# A helical minibinder against a Chloroflexota aspartic protease family protein

The starting design is a 75-residue minibinder that lays two helices against a retroviral-like aspartic protease family protein from a Chloroflexota bacterium.

Target sequence: MPLTLRFQEIPSKLFGRIYRPVADVDFKHKTRDIWIPIRLIIDTGADYSVLPRSYALPLGIDLERDCQEHWTIGIGGSERIFLYQGQQVRLGKYARIVPVGFLDREIGPALFGRHEFLETFKAIFADHTVRFVNPRPRKARAR

Starting design: HLTKKEKNKKELKKYITLYIDSFIVYDAFKEQFANSEDKSSESNKKYEDTLEVIGEPSKKYFNKVLEAIEKLKES

Computed backbone of the complex, before any changes:
């Protein structure tokens, strides 16, 4: 069945109220049988999903041992990102295994990005909601 | 080549960073749990269990900071 999420209503000094598309996504801890709910901003402009560096240890991920370091272009020059492959996530009842980039900042965005995650759904934005439809079986797209 | 004192300073700095990183997330989740509208016994237990796991690194690295301070004082 489709999953429908309402946008988060946020007060704004400039516009009174604004509406932000967010999703609570369960992230499975690397070594414990527990799911940690992390609120992500749904971001079609993000090529992949991103978390601040500070989320790695609470998820049981060691940045030096478990990730591959990369440098990417960001505001103000190059930024370091730690790529973790194989993160188990759950959006409602929909499960995926996705890459996550831990951005080398203690505070930063938590983004629901396209690669192997957002793009694997039909996502319909209307009326300050987003509706997720699973367009095809996971097995047919899995590599 | 690093001296013992330089190595101990680098270690202390590393543990402080790990403590701060892990505490920021723990504190954010603790606030999120406190503001949850679902106050059922099942939800409270789930949040408590999750918070305990999330808090393990901050507790560990706080102790590592204390240990590293003692090593630095001895060098």

On the binder's first helix, Leu18 touches target Leu57, Asp21 forms a salt bridge with target Arg53, Val25 rests against target Ser54, Tyr55 and Pro58, and Phe29 meets target Pro37. On the second, Val53 and Ile54 cover target His29, Ile34 and Ile36, Glu56 pairs with target Arg32, and Pro57 and Tyr61 lie against target Leu57.

All structures and binding effects described here are computed, not measured. Each step changes binder residues in the template, the best design so far, and is judged against it.

## Step 1: V25N and T50Y

Together, V25N and T50Y are predicted to impair binding severely. The variant cannot be placed reliably on the target. Asparagine brings a polar amide to Val25's largely nonpolar site, while tyrosine adds bulk where Thr50 only grazed target Ile34 and Ile36. Either could be responsible.

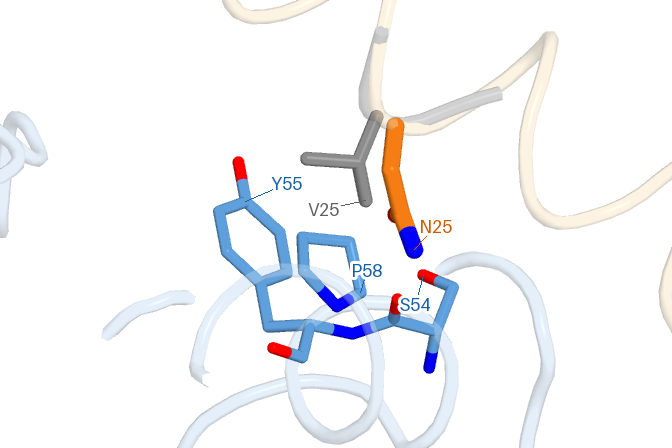
V25N overlaid on the template's pose near target Ser54, Tyr55 and Pro58, with the old side chain gray, the new one orange and target residues blue. Each close-up shows one of several predicted models, with close polar atoms joined by dashes; the text follows the consensus of the predictions, so the two can differ.

## Step 2: S22M and V53N

With S22M and V53N, computed binding goes down sharply, and no dependable pose emerges. Ser22 only brushed target Pro58, so methionine may crowd it. Asparagine is probably a poor substitute for Val53's hydrocarbon surface against target His29 and Ile34.

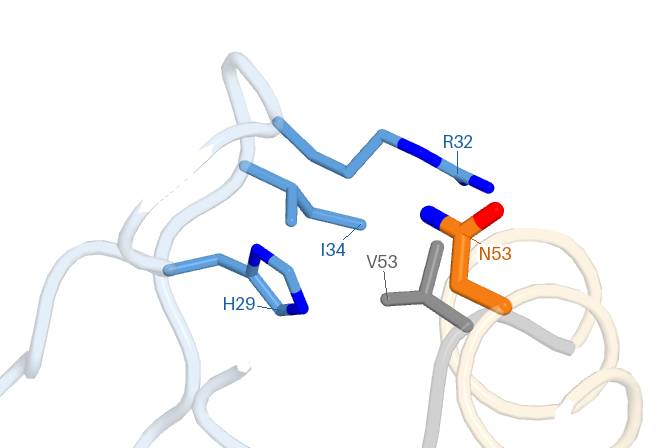
V53N overlaid on the template's pose near target His29, Arg32 and Ile34.

## Step 3: I54L and E56K

The variant carrying I54L and E56K is expected to be a much weaker binder. Its placement is uncertain. Leucine keeps Ile54's hydrophobicity but offers target Ile36 a different shape. Lysine reverses the charge that paired with target Arg32, plausibly turning attraction into repulsion.

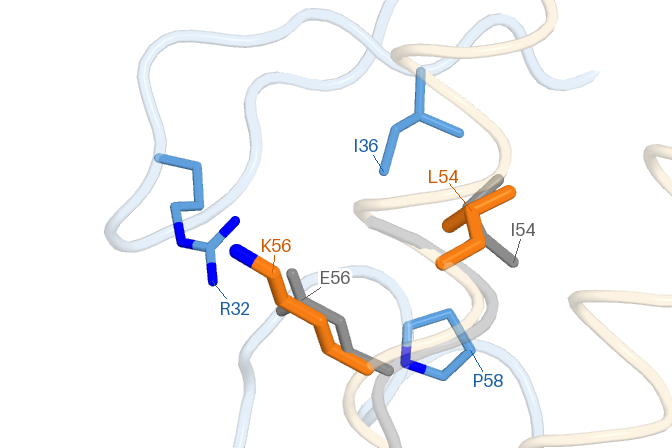
I54L and E56K overlaid on the template's pose near target Arg32, Ile36 and Pro58.

## Step 4: D49N and E56R

For D49N with E56R, the predicted effect is strongly negative. No credible pose is found. Asp49 had only slight contact with target Ile34, so the likelier cause is the positive charge again facing target Arg32, although neither change is isolated.

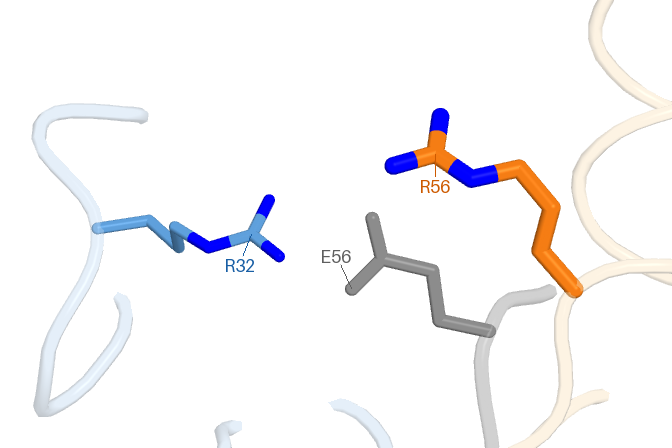
E56R overlaid on the template's pose near target Arg32.

## Step 5: D21N and I24V

D21N with I24V comes out far behind in the prediction. Neutral Asn21 loses the salt bridge to target Arg53 and the contact with target Ser54, settling against target Glu106. Val24 gives up a faint touch on that glutamate, and binder Leu18 leaves target Leu57. Relieving the like-charge pairing of Asp21 with target Glu106 apparently does not cover these losses.

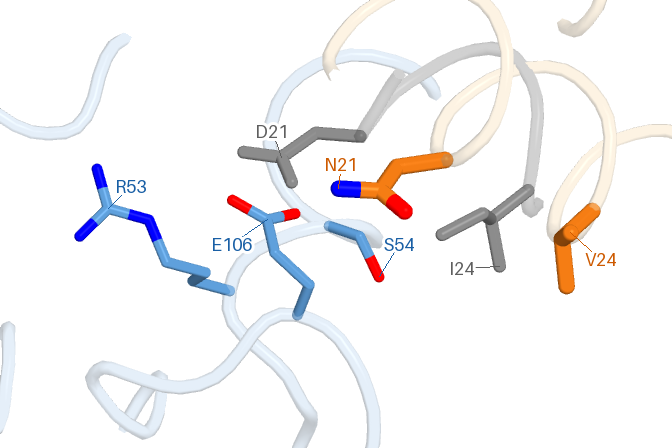
D21N and I24V with target Arg53, Ser54 and Glu106.

## Step 6: V53A and I54Q

Combining V53A and I54Q is predicted to impair binding greatly, leaving the pose undetermined. Alanine shortens the side chain that met target His29 and Ile34, and glutamine puts a polar group by target Ile36. Both probably erode the nonpolar cover over this strand.

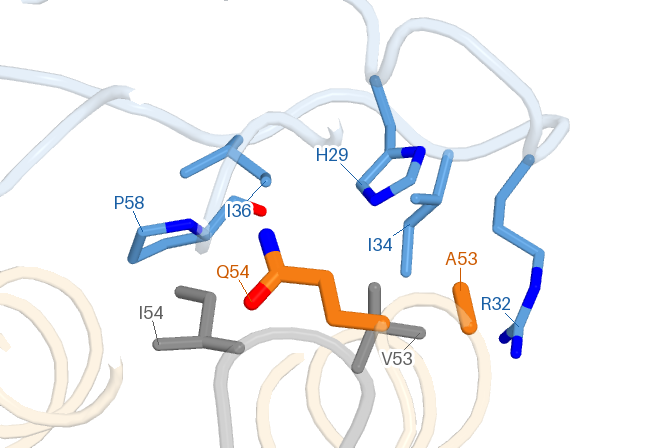
V53A and I54Q overlaid on the template's pose near target His29, Ile34 and Ile36.

## Step 7: V25A and I54K

Computed binding goes down steeply with V25A and I54K. The binder again lacks a trustworthy placement. Alanine would fill less of the space by target Tyr55 and Pro58, while lysine would carry a charge toward hydrophobic target Ile36.

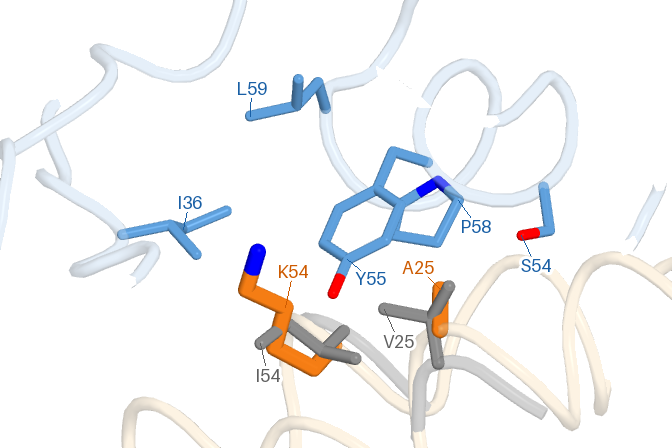
V25A and I54K overlaid on the template's pose near target Ile36, Tyr55 and Pro58.

## Step 8: T50S and V53T

T50S and V53T give a design expected to be a weaker binder. Ser50 hydrogen-bonds to the backbone of target Trp35 and contacts target Ile36, while binder Gln32 bonds to the backbone of target Pro37 and Arg39. However, Thr53 keeps only target Ile34, and binder Leu18 and Asp21 lose packing against target Leu57 and Arg53, respectively. The new hydrogen bonds seem not to compensate.

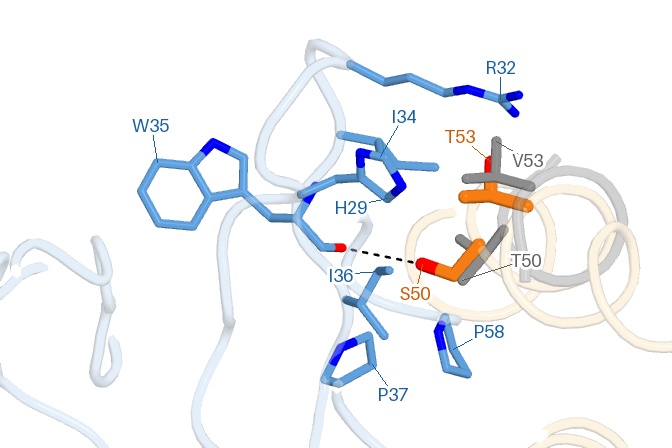
V53T and T50S with target His29, Ile34, Trp35 and Ile36.

## Step 9: D21E and E56M

The predicted effect of D21E and E56M is large and negative. Glu21 keeps the salt bridge to target Arg53 but not aspartate's close packing, and uncharged Met56 merely skims target Arg32. Binder Leu18 and Val53 also lose contacts, Phe29 shifts from target Pro37 to Ile38, and Lys46 gains a bridge to target Asp26. Charge alone at binder position 21 may be insufficient, or the lost Glu56 bridge may dominate.

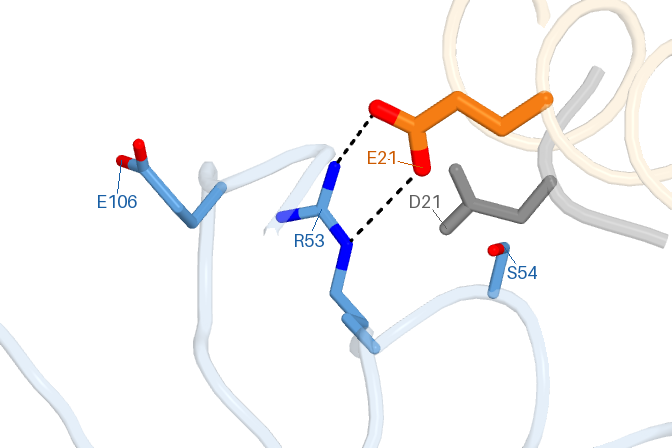
D21E with target Arg53, Ser54 and Glu106.

## Step 10: L18D and S43M

L18D and S43M are predicted to improve binding, and the variant becomes the template. Asp18 retains little contact with target Leu57, whereas Met43 reaches target Pro37, which serine did not. Binder Phe29 moves from that proline to target Ile38, and Gln32 hydrogen-bonds to the backbone of target Pro37 and Arg39. Binder Asp21 and Ile54 lose some packing. The gain may reflect this overall resettling.

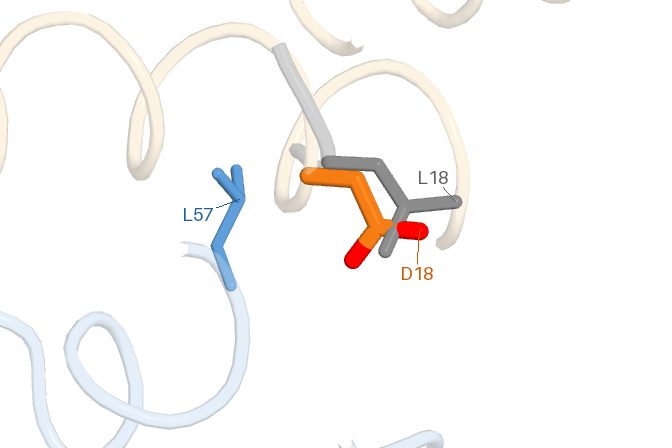
L18D with target Leu57.

## Step 11: M43S and S58N

With M43S and S58N, computed binding is essentially unchanged, so the template stays. Ser43 loses methionine's contact with target Pro37, and neither residue at binder position 58 engages the target consistently. The methionine contact therefore appears to be worth little.

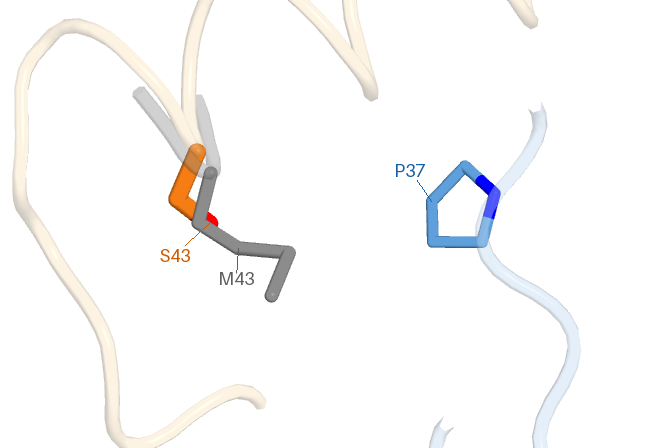
M43S with target Pro37.

## Step 12: D18L and F33Q

D18L with F33Q comes out ahead in the prediction and is carried forward. Leu18, like aspartate, only grazes target Leu57, and neither Phe33 nor Gln33 holds a target contact. Binder Lys14 gains a salt bridge to target Glu64, which may help, but the changed residues' own contacts do not explain the result.

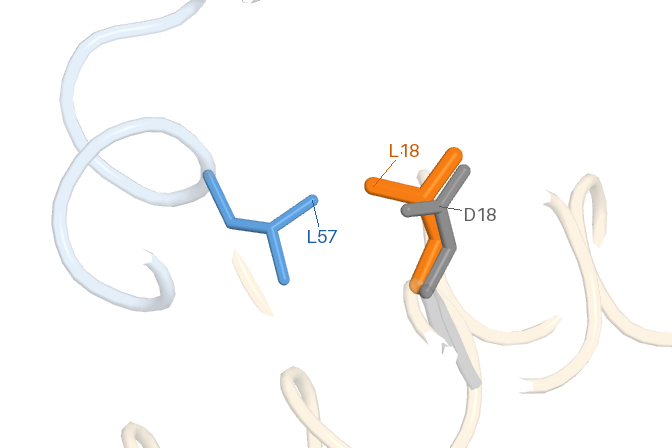
D18L with target Leu57.

## Step 13: S22T and P57L

The design with S22T and P57L is expected to be a stronger binder and becomes the template. Thr22 touches target Leu57 as lightly as serine did. Binder Pro57 had no lasting contact in the previous template, but its replacement lies against target Leu57, and binder Ala28 now meets target Tyr55. Leucine plausibly helps through nonpolar contact and by restoring a helical backbone hydrogen bond that proline cannot donate.

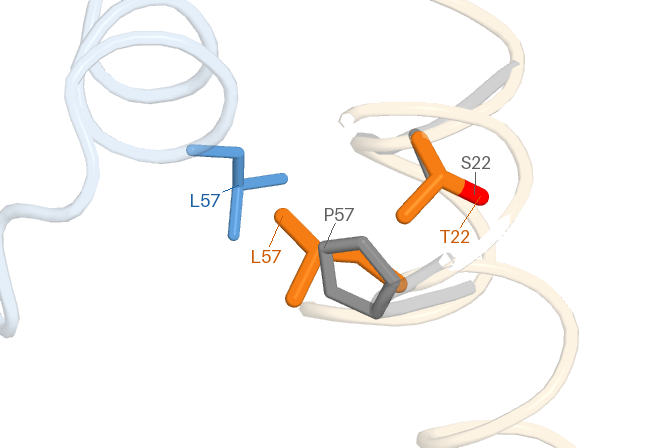
S22T and P57L with target Leu57.

## Step 14: K9E and M43S

For K9E with M43S, the predicted effect is neutral, and the template is kept. Binder position 9 makes no regular target contact with either charge. Ser43 gives up target Pro37, but binder Phe29 takes up contact with it, again suggesting that methionine is dispensable.

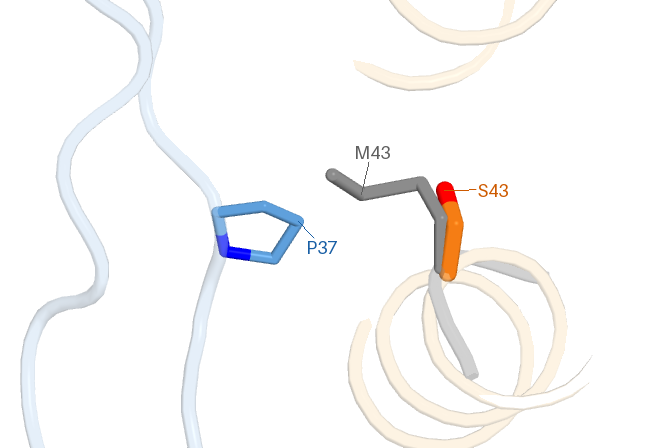
M43S with target Pro37.

## Step 15: E56V and L57P

Computed binding goes down with E56V and L57P. Valine cannot form the salt bridge to target Arg32, proline loses the contact with target Leu57, and binder Ala28 leaves target Tyr55. This largely mirrors step 13, though the lost bridge may share the responsibility.

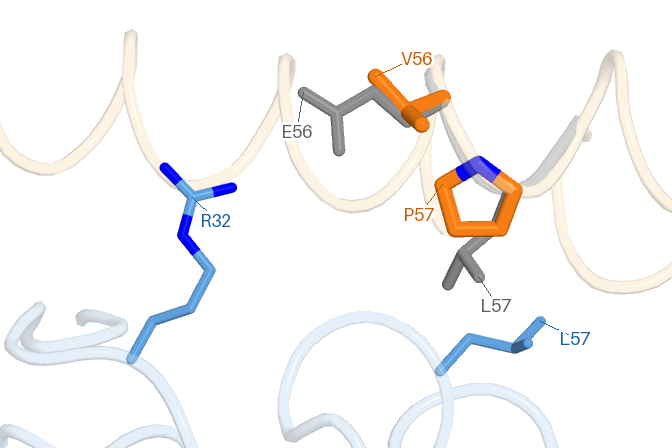
E56V and L57P with target Arg32 and Leu57.

## Step 16: L57F and Y61R

L57F and Y61R come out behind in the prediction. Phe57 still lies against target Leu57, and Arg61 brushes it as tyrosine did. Binder Thr22 and Ile54 even gain packing there, so the contacts do not account for the decline.

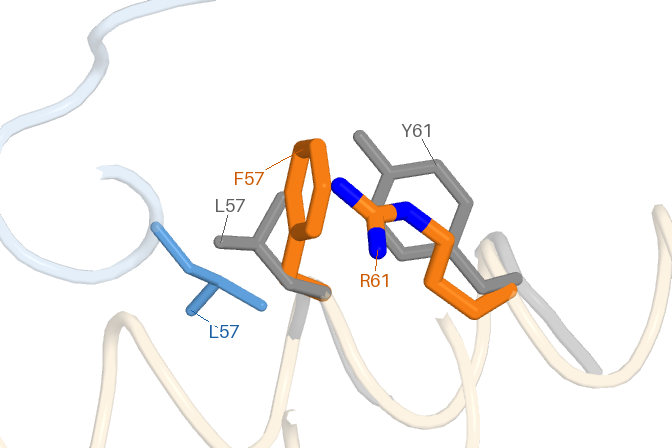
L57F and Y61R with target Leu57.

## Step 17: Q32H and K46R

The pair Q32H and K46R is predicted to impair binding. His32 stays against target Ile38 and Arg39 but exchanges glutamine's backbone hydrogen bonds for a bond to target Tyr55. Arg46 keeps lysine's salt bridge to target Asp26 and adds a bond to the backbone of target Trp35. Binder Asn35 gains target Arg39, while Asp49 and Val53 lose contacts, suggesting a less favorable seating of the second helix.

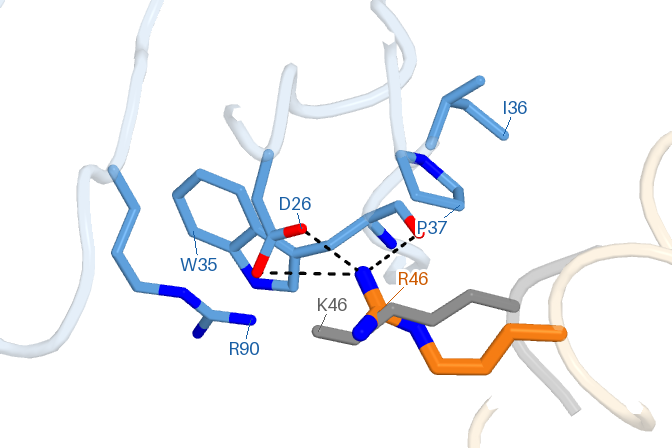
K46R with target Asp26, Trp35, Pro37 and Arg90.

## Step 18: M43F and K46N

With M43F and K46N, the predicted effect is negative. Phe43 does not hold target Pro37. Asn46 does, but loses the salt bridge to target Asp26. Since losing the Met43 contact was tolerated earlier, the bridge is the likelier cause, even though asparagine removes a positive charge near target Arg90.

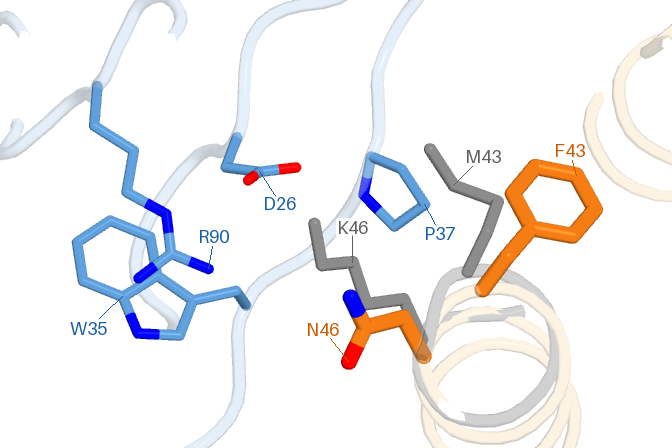
K46N and M43F with target Asp26, Pro37 and Arg90.

## Step 19: V25Y and K46W

V25Y and K46W yield a design expected to be a far weaker binder. No reliable pose remains. Tyrosine may overfill valine's site by target Ser54, Tyr55 and Pro58, while bulky tryptophan cannot supply the charge that paired with target Asp26.

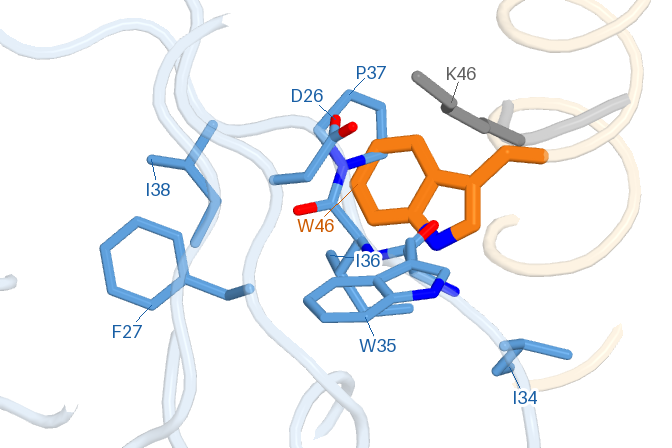
K46W overlaid on the template's pose near target Asp26, Trp35 and Pro37.

## The final design and what the target favors

The best design is the template from step 13. It differs from the start by S22T, F33Q, S43M and P57L, has a confidently modelled interface, and is predicted to bind much more strongly.

Final design: HLTKKEKNKKELKKYITLYIDTFIVYDAFKEQQANSEDKSSEMNKKYEDTLEVIGELSKKYFNKVLEAIEKLKES

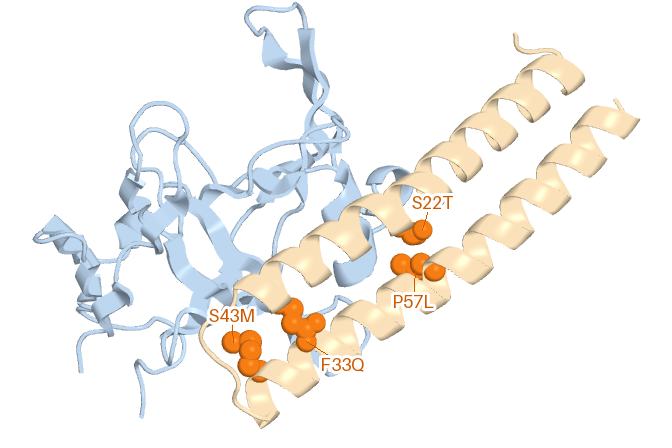
The final complex, with the target pale blue, the binder pale orange and side chains that differ from the start as orange spheres.

Because changes came in pairs, individual preferences remain inferences. The predictions favor a nonpolar center: binder Val25 against target Ser54, Tyr55 and Pro58, Phe29 by target Ile36 and Ile38, Val53 and Ile54 around target Pro58, and leucine at position 57 against target Leu57.

Around that center, they favor matched charges, with binder Asp21, Glu56 and Lys46 facing target Arg53, Arg32 and Asp26, respectively, and perhaps Lys14 facing target Glu64. Binder Gln32 adds hydrogen bonds to the target backbone. Binder positions 9, 43 and 58 appear tolerant of the substitutions made in steps 11 and 14.

The predictions argue against polar or differently shaped side chains at binder positions 25, 53 and 54, proline at 57, and loss of the charges at 21, 46 and 56, especially a positive residue facing target Arg32.